The target is a nuclear transport factor 2 family protein from an unclassified Roseovarius, and the binder is an 87-residue minibinder made of three helices. Every structure and every outcome described here is computed, not measured, so any statement about binding is a prediction.

Target sequence: MSEDDFTEDMLNDMLSAFNEHDLDRVMSYFAEDAVMIAPAGNNQAGTPIKGREAIASAFSNRFSQQPDVAWNEAVSFLSGNRAYTSWRVQTPSAGIDIKGCDVWTFRNGKVVEKDVYYKG

Starting binder sequence: SLEEVREKYREVLAGFRESAANSEKQLAKQDTEEARAQLRILKKIRETLARLAEAIERGGEADLEEAERLAEEVRRRFIRLMMEFAV

The predicted pose of the binder on its target:
Amino acid sequence: MSEDDFTEDMLNDMLSAFNEHDLDRVMSYFAEDAVMIAPAGNNQAGTPIKGREAIASAFSNRFSQQPDVAWNEAVSFLSGNRAYTSWRVQTPSAGIDIKGCDVWTFRNGKVVEKDVYYKG
Amino acid sequence: SLEEVREKYREVLAGFRESAANSEKQLAKQDTEEARAQLRILKKIRETLARLAEAIERGGEADLEEAERLAEEVRRRFIRLMMEFAV
Repeated sequence: MSEDDFTEDMLNDMLSAFNEHDLDRVMSYFAEDAVMIAPAGNNQAGTPIKGREAIASAFSNRFSQQPDVAWNEAVSFLSGNRAYTSWRVQTPSAGIDIKGCDVWTFRNGKVVEKDVYYKG
Repeated sequence: SLEEVREKYREVLAGFRESAANSEKQLAKQDTEEARAQLRILKKIRETLARLAEAIERGGEADLEEAERLAEEVRRRFIRLMMEFAV
């Protein structure tokens, strides 16, 4: 595993940062040209959110609107520049309790794509 | 018992109201098309919450079955809100 690769320790730290709602630590892992593919939208492929700033805004809105959100029971599989993380996202106040997953793509130690899927 | 189910939905309603109010408060600070789109979803949530509150107040067996359906609708709308601009 080269020193430029995204490591399991980095993935676990990023997931911890999500649960701490630590926007700066989460975004430290994202490339400037990263794309997040939201599961909502008007097509089967999802809706791209392009660029680090747009992604940060999306995460900031999630943390501020749902201060009780947590991604629990996370399990990851990392292989080369790709990863898969399954989780159970819960926002008790909004009645959200859904299993889902992220498919990650990395380059040069940074996230370049986060593709989001939910059950149902 | 029907009263146990009714109390369950009172607790569910309280949580939904708190979450909707928090989202509205945070979004009111923003002047973007994204925030306006999310506020439109929250308006539909508020409307459904009013119907849910009325069903809970009536409290009969059919009303509490309606409350279950309305609570599911609210959950789907919160999930929709979550997906529109934050993933």

In the starting pose, binder helices 1 and 3 do most of the work. On helix 1, Phe16 pairs backbone to backbone with target Ser93 and packs against Ala94, and Ser19 sits against the same two residues. Further along, Ser23, Gln26 and Leu27 gather around target Gln65, a helix residue, and Asn22 hydrogen-bonds to the backbone of Ser64 and Gln65. Helix 2 adds a hydrogen bond from Gln38 to Gln65. Helix 3 lies over target strands: Arg75 rests on Gly95, Phe78 on Ala94 and Ile96, Ile79 on Ile98, Met82 on Arg62, Ile96 and Tyr118, and Met83 on Ala40 and Tyr118. At the binder's C-terminus, Val87 reaches target Met36. This design is the first template.

The first variant carries F16R, S19A and M82L. It is predicted to bind better than the template, so it becomes the new template. Phe16 packs on target Ala94; Arg16 keeps the backbone pairing with Ser93 and adds side-chain hydrogen bonds to the backbone of Pro92 and Ser93. Ala19 holds the same contacts as Ser19, while Leu82 keeps Ile96 and Tyr118 but gives up Arg62. The new polar contacts of Arg16 are a plausible source of the gain, though the three edits are not separated.

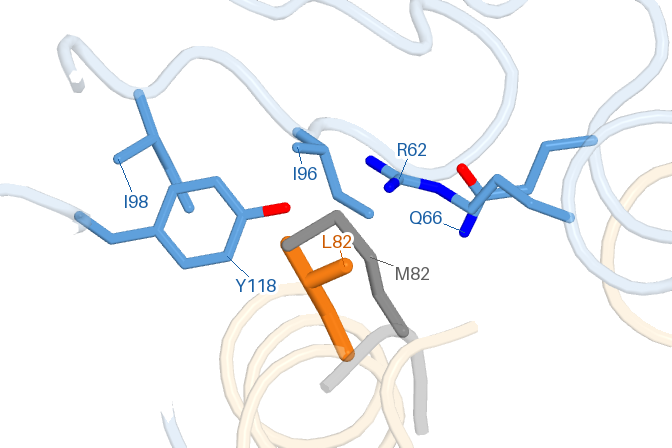
Close-up of M82L, with the old side chain in gray, the new one in orange and target residues, including Arg62, Ile96 and Tyr118, in blue. In every panel, a dashed line is a polar contact in that particular model; a bond that most other predictions lack is treated as absent in the text.

Next come R75N and F78D, both on helix 3. Predicted affinity falls sharply, and the template stays. In the template, Arg75 lies against target Gly95 and Phe78 covers Ala94 and Ile96. The variant has no reliably predicted pose, so its own contacts cannot be read. A likely reason is that Asp78 puts a negative charge where an aromatic ring had met nonpolar side chains, but R75N may share the blame.

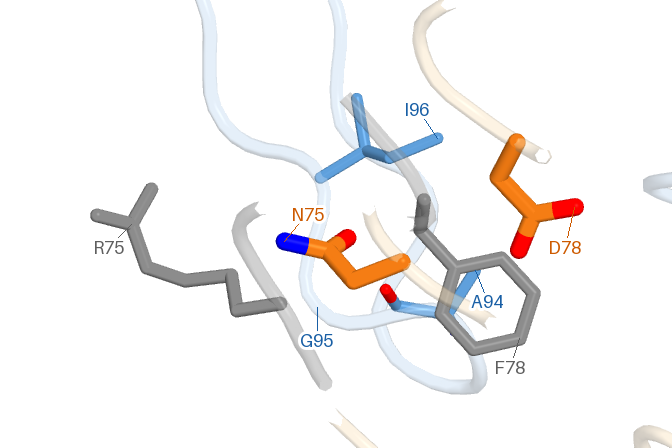
Close-up of F78D and R75N beside target Ala94, Gly95 and Ile96.

The edits S23A, L82F and E84S are tried together. This variant underperforms the template in silico, by a clear but not extreme margin, and is set aside. Ala23 all but loses the contact Ser23 had with target Gln65. Phe82 moves off Ile96 and Tyr118 and onto Arg62, Gln65 and Gln66. Glu84 had paired backbone to backbone with Gly41; Ser84 only grazes Ala38. The larger Phe82 appears to trade a nonpolar patch for a more polar one, which may be part of the cost.

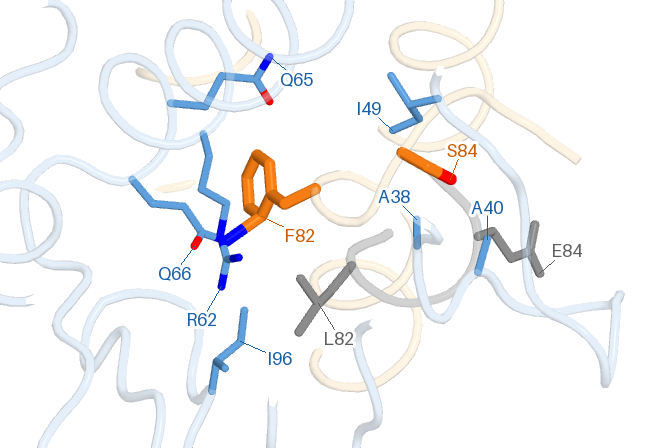
Close-up of L82F and E84S, with target Ala38, Arg62, Gln65, Gln66 and Ile96 among the residues drawn.

Another variant combines R16E, Q26E and R75Y. It is expected to hurt binding badly, and the template is unchanged. Arg16 had held the backbone of target Pro92 and Ser93, Gln26 had packed on Ser64 and Gln65, and Arg75 on Gly95. None of these can be traced in the variant, whose placement on the target is uncertain. Two positive charges disappear and two negative ones arrive, a large electrostatic shift that may well matter, but no single edit can be singled out.

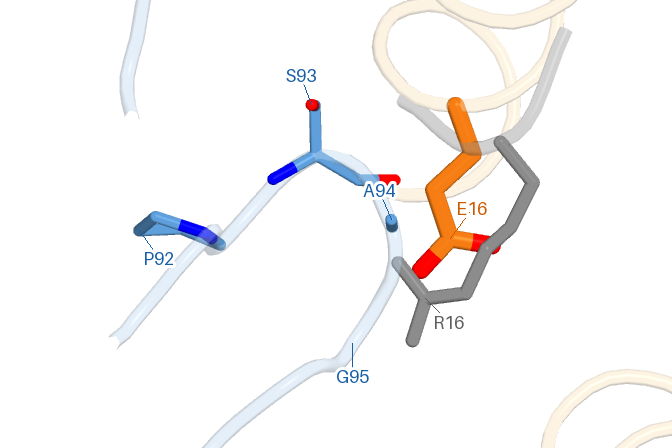
Close-up of R16E, laid onto the earlier design's pose, near target Pro92, Ser93, Ala94 and Gly95.

With A19T, Q26K and L27M, three neighboring helix 1 positions change at once. The variant is predicted to bind far worse, so the template carries on. Ala19 had fitted against target Ser93 and Ala94, Gln26 against Ser64 and Gln65, and Leu27 against Gln65. The model gives no dependable arrangement for the replacements. Lys26 brings a positive charge to a spot where a neutral side chain had sat, one possible cause among three.

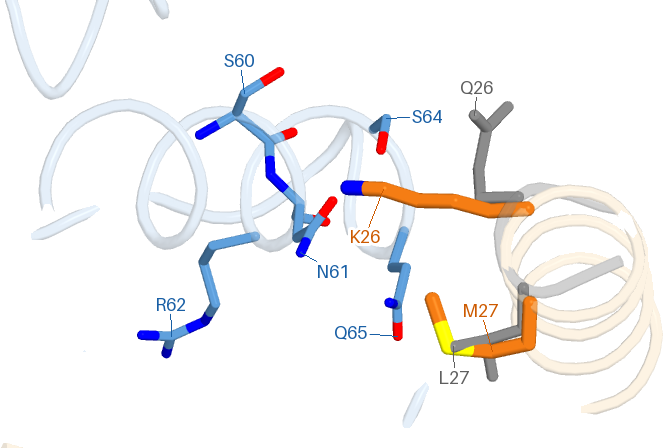
Close-up of Q26K and L27M, laid onto the earlier design's pose, with target Ser64 and Gln65 among the residues drawn.

S23L, Q30W and E84D are made together. In silico the result falls far short of the template, which is kept. Ser23 had packed on target Gln65, Gln30 in the loop after helix 1 had hydrogen-bonded to Asn61, and Glu84 had paired through its backbone with Gly41. The variant's pose is too uncertain to show what replaces them. Leu23 and Trp30 both swap polar side chains for bulkier, more hydrophobic ones beside polar target residues, which may explain some of the loss.

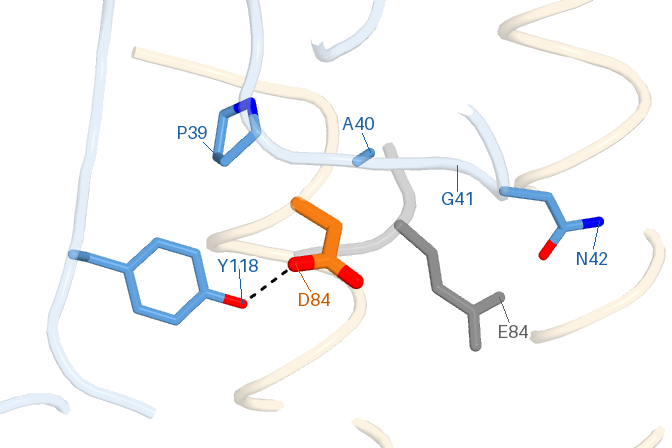
Close-up of E84D near target Pro39, Ala40, Gly41, Asn42 and Tyr118.

Now helix 1 takes R16M, N22D and L27F. Predicted affinity drops heavily, and the variant is not carried forward. Arg16 had supplied hydrogen bonds to the backbone of target Pro92 and Ser93; Met16 has no side-chain group suited to replacing them. Asn22 had packed on Pro67 and Leu27 on Gln65, and neither contact can be followed into the uncertain new pose. The loss of Arg16's polar contacts is a reasonable suspect, not an isolated cause.

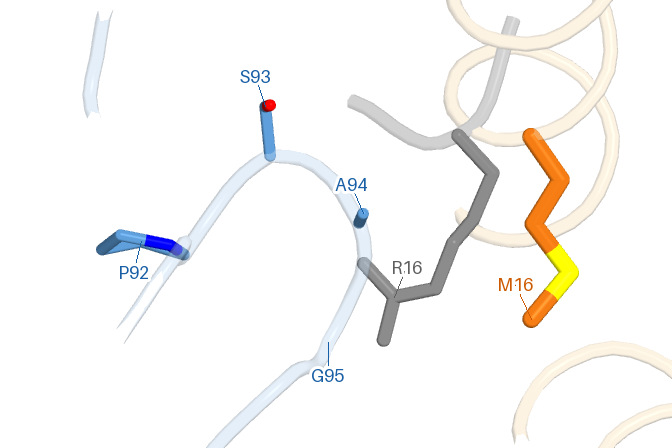
Close-up of R16M near target Pro92, Ser93, Ala94 and Gly95.

S23Y is tested alone, which makes it easier to interpret. It is predicted to bind much worse than the template, which remains in place. Ser23 is a small side chain packed against target Gln65 in the middle of helix 1. With Tyr23, the binder no longer has a trustworthy predicted position. Since nothing else differs, the loss belongs to this edit, and the likeliest reason is size: Tyr is much bulkier than Ser.

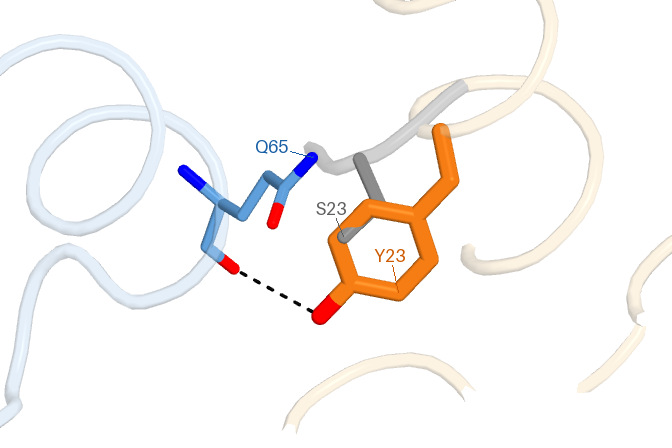
Close-up of S23Y beside target Gln65.

The pair R16S and V87A touches both ends of the interface. The variant is expected to hurt binding severely, so it is dropped. Arg16 had bonded to the backbone of target Pro92 and Ser93, while Val87 had packed on Gln65 and hydrogen-bonded to Arg62 through its own backbone. Neither set of contacts can be confirmed afterward. Both new side chains are smaller and offer less reach or surface, but the two effects cannot be told apart.

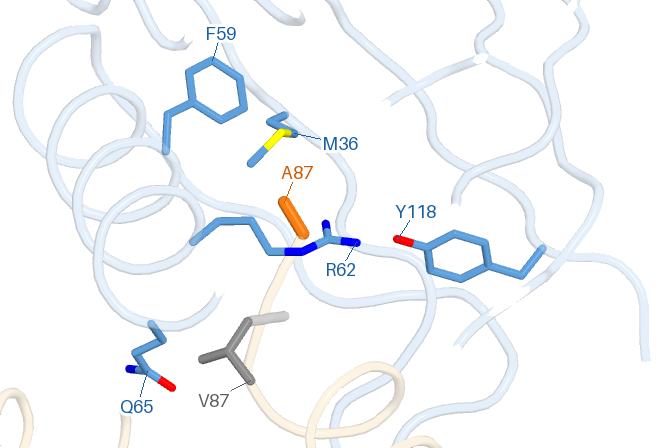
Close-up of V87A, laid onto the earlier design's pose, with target Met36, Arg62 and Gln65 among the residues drawn.

A86L is a single edit near the C-terminus. It outperforms the template in silico and becomes the new template. Ala86 had only a marginal contact with target Ala38; Leu86 packs on Asn61, Arg62, Gln65 and Gln66. Nearby, Leu82 regains contact with Arg62 and Val87 gains Ala38. The larger nonpolar side chain probably helps by burying more surface, and here the credit is not shared with another edit.

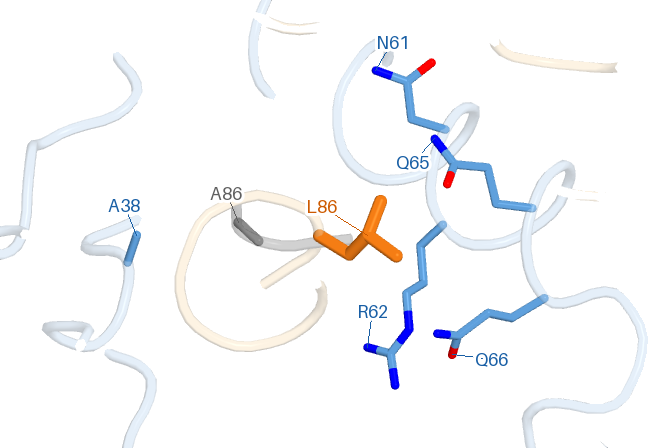
Close-up of A86L with target Ala38, Asn61, Arg62, Gln65 and Gln66.

On this template, Q26L, R75L and F78I are introduced together. Predicted affinity falls a long way, and the template holds. Gln26 had packed on target Ser64 and Gln65, Arg75 on Gly95, and Phe78 on Ala94. The variant gives no settled pose in which to find their successors. Leu26 and Leu75 remove polar character and Ile78 removes an aromatic ring; any of these could contribute.

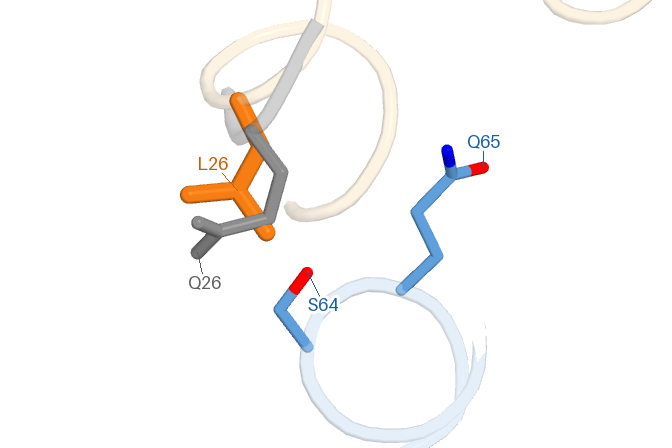
Close-up of Q26L, laid onto the earlier design's pose, beside target Ser64 and Gln65.

Q30R, L82I and L86F follow. The variant is predicted to bind about as well as the template, and without a gain it is not adopted. Arg30 makes a hydrogen bond to target Asn61, which Gln30 had only brushed. Ile82 keeps its contacts with Arg62, Ile96 and Tyr118 and adds Gln66, and Phe86 meets the same four residues as Leu86. Elsewhere, Arg16 loses its backbone pairing with Ser93 and Val87 its backbone bond to Arg62. Gains and losses may roughly cancel.

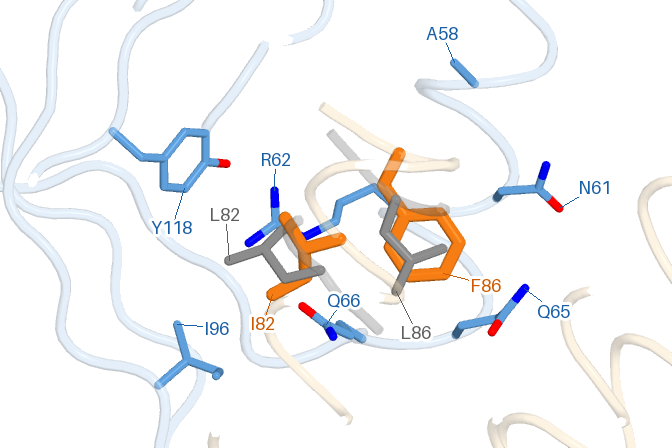
Close-up of L86F and L82I, with target Asn61, Arg62, Gln65, Gln66, Ile96 and Tyr118 among the residues drawn.

Two arginines change in R16V and R75V. This variant is predicted to bind far worse, leaving the template as it was. Arg16 had reached the backbone of target Pro92 and Ser93 and packed on Ala94; Arg75 had lain on Gly95. The replacements have no firmly predicted contacts. Val is shorter than Arg and carries neither charge nor side-chain hydrogen-bonding groups, so losing those features is a fair explanation, shared between the two sites.

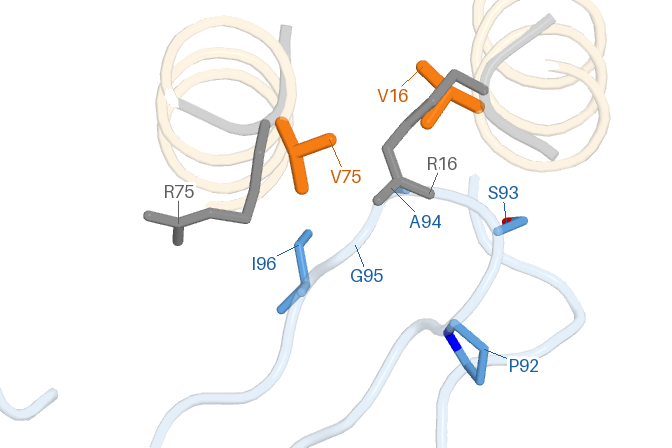
Close-up of R16V and R75V, laid onto the earlier design's pose, near target Pro92, Ser93, Ala94, Gly95 and Ile96.

R16L comes with F78V and E84R. In silico, the variant underperforms by a wide margin and goes no further. Arg16's bonds to the backbone of target Pro92 and Ser93, and Phe78's packing on Ala94, can no longer be made out. Glu84 had barely met Gly41, so its contacts say little about E84R. Leu16 cannot replace Arg16's side-chain hydrogen bonds, and Val78 is smaller than Phe78; either could matter.

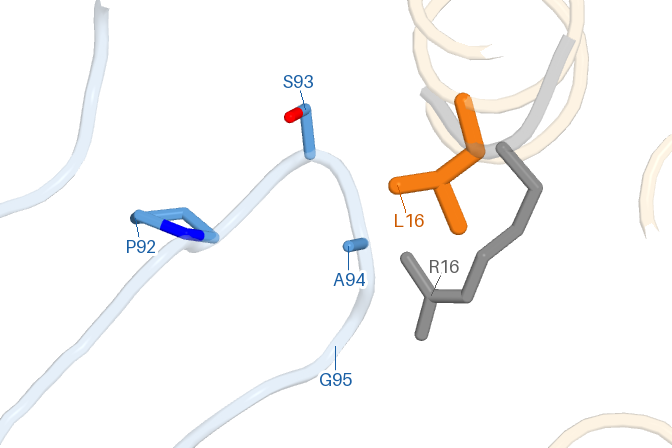
Close-up of R16L, laid onto the earlier design's pose, near target Pro92, Ser93, Ala94 and Gly95.

L27R stands alone on helix 1. It is expected to hurt binding greatly, and the template stays. Leu27 packs on target Gln65; Arg27 leaves the model without a convincing pose. The loss belongs to this edit, and a positive charge in place of a nonpolar side chain is the likely problem.

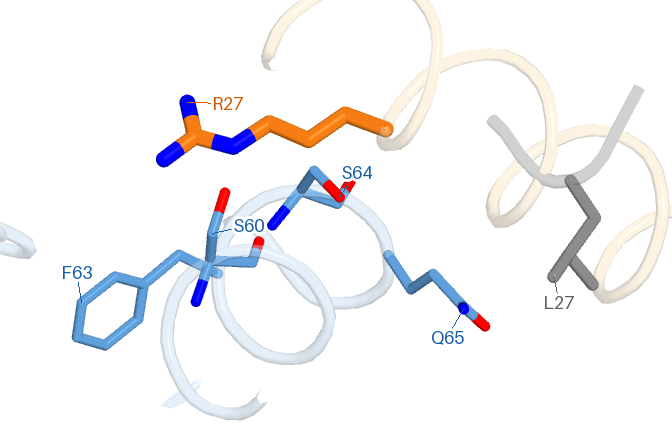
Close-up of L27R, laid onto the earlier design's pose, near target Ser60, Phe63, Ser64 and Gln65.

The same position is tried with L27V, again by itself. Predicted affinity collapses here too, so Leu27 is retained. Val is nonpolar like Leu, which means charge cannot be the reason this time. Val is smaller, and may fill the space against target Gln65 less well, though one modest contact hardly accounts for so large a drop.

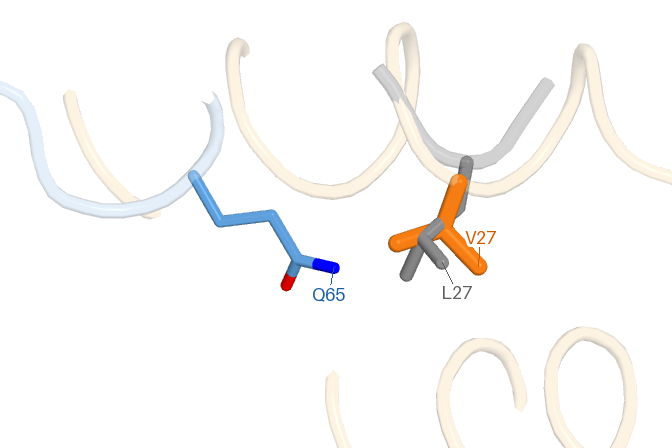
Close-up of L27V, laid onto the earlier design's pose, beside target Gln65.

I79V and M83L alter two helix 3 positions. Together they are predicted to bind better, and the variant becomes the template. Val79 still packs on target Ile98 and Leu83 still packs on Tyr118, just as Ile79 and Met83 did. Val87 gains Ala58, but Asn22 loses its hydrogen bonds to the backbone of Ser64 and Gln65, and Leu86 loses Gln66. These contacts do not explain the improvement, and the edits are not tested apart.

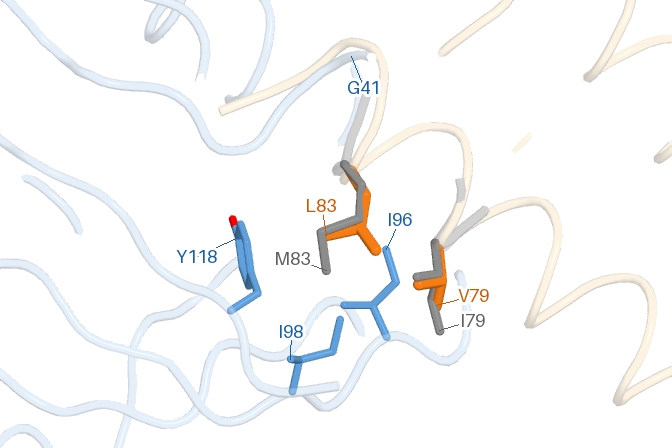
Close-up of M83L and I79V with target Gly41, Ile96, Ile98 and Tyr118.

A19M, L83I and E84S are combined on the new template. The variant is predicted to bind far worse and is rejected. Ala19 had packed on target Ser93 and Ala94, and Leu83 on Tyr118, while Glu84 had only skimmed Ala40 and Gly41. What the new side chains do is unresolved. Met19 is much larger than Ala19 and may crowd a close contact, but the other edits could also contribute.

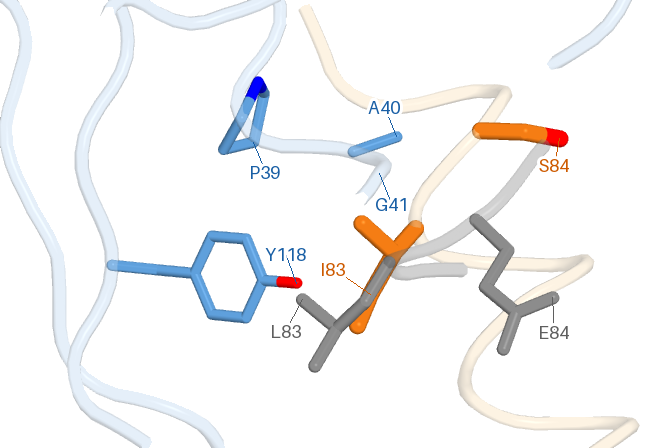
Close-up of L83I and E84S near target Pro39, Ala40, Gly41 and Tyr118.

S23Y returns, alone, on the changed template. Once more it is predicted to bind far worse, and the template is kept. Ser23 now both hydrogen-bonds to target Gln65 and packs on it; with Tyr23 the pose is again unreliable. The bulk of Tyr remains the simplest explanation, and the edits made since the earlier test do not make room for it.

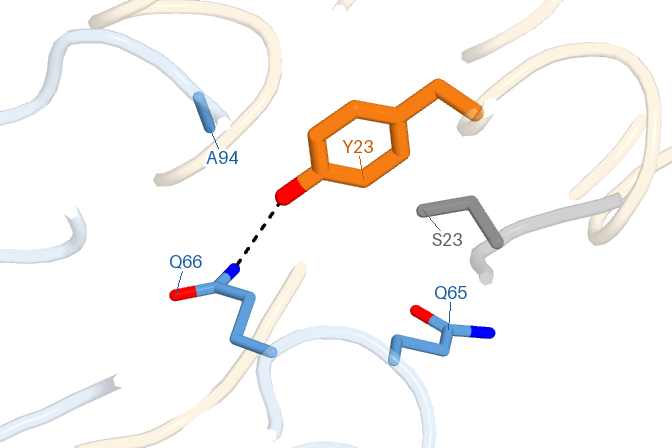
Close-up of S23Y with target Gln65, Gln66 and Ala94.

The best design overall is therefore the template carrying F16R, S19A, M82L, A86L, I79V and M83L. It is predicted to bind far better than the starting design.

Best binder sequence: SLEEVREKYREVLAGRREAAANSEKQLAKQDTEEARAQLRILKKIRETLARLAEAIERGGEADLEEAERLAEEVRRRFVRLLLEFLV

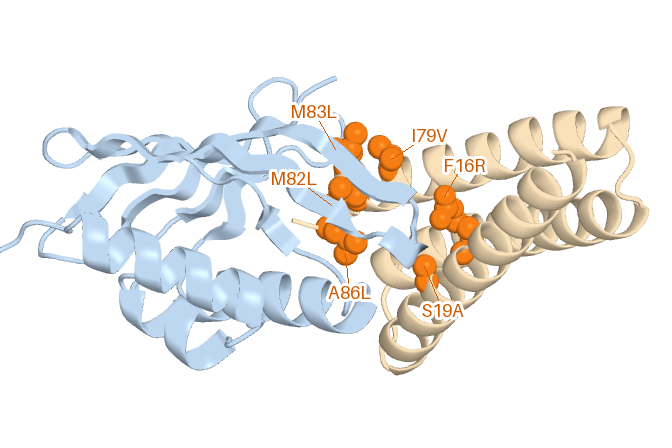
The whole final complex, with the target in pale blue, the binder in pale orange and the side chains that differ from the start as orange spheres.

Taken together, the predictions favor a binder that meets this target with two differently built helices. On helix 1, they favor Arg at position 16, facing the backbone of target Ser93; Glu, Met, Ser, Val and Leu all appear in much weaker variants, though always with other edits. Ala19 suits the contact with Ser93 and Ala94, and the variants with Thr or Met there fare badly, again in company.

Around target Gln65, the evidence is firmest. Position 23 wants a small, polar Ser: Tyr fails alone on two templates, and the variants with Ala or Leu also lose. Position 27 wants Leu, since Arg and Val each fail alone. Gln26 is best left neutral and polar, although its Glu, Lys and Leu replacements are never isolated.

On helix 3, the predictions favor a nonpolar face toward Ala94, Ile96, Ile98 and Tyr118: Phe78, Val79, Leu82 and Leu83. Ile82 is tolerated in a mixed variant, while Phe82 belongs to a losing one. Arg75, next to Gly95, is worth keeping, as every variant that replaces it does much worse, with the cause still shared. Near the C-terminus, Leu86 is a clear single-edit gain over Ala, and Phe looks comparable in combination.

What to avoid is a bulky side chain at position 23, a charged or shortened one at 27, and, more tentatively, the loss of Arg16 or of the aromatic ring at 78.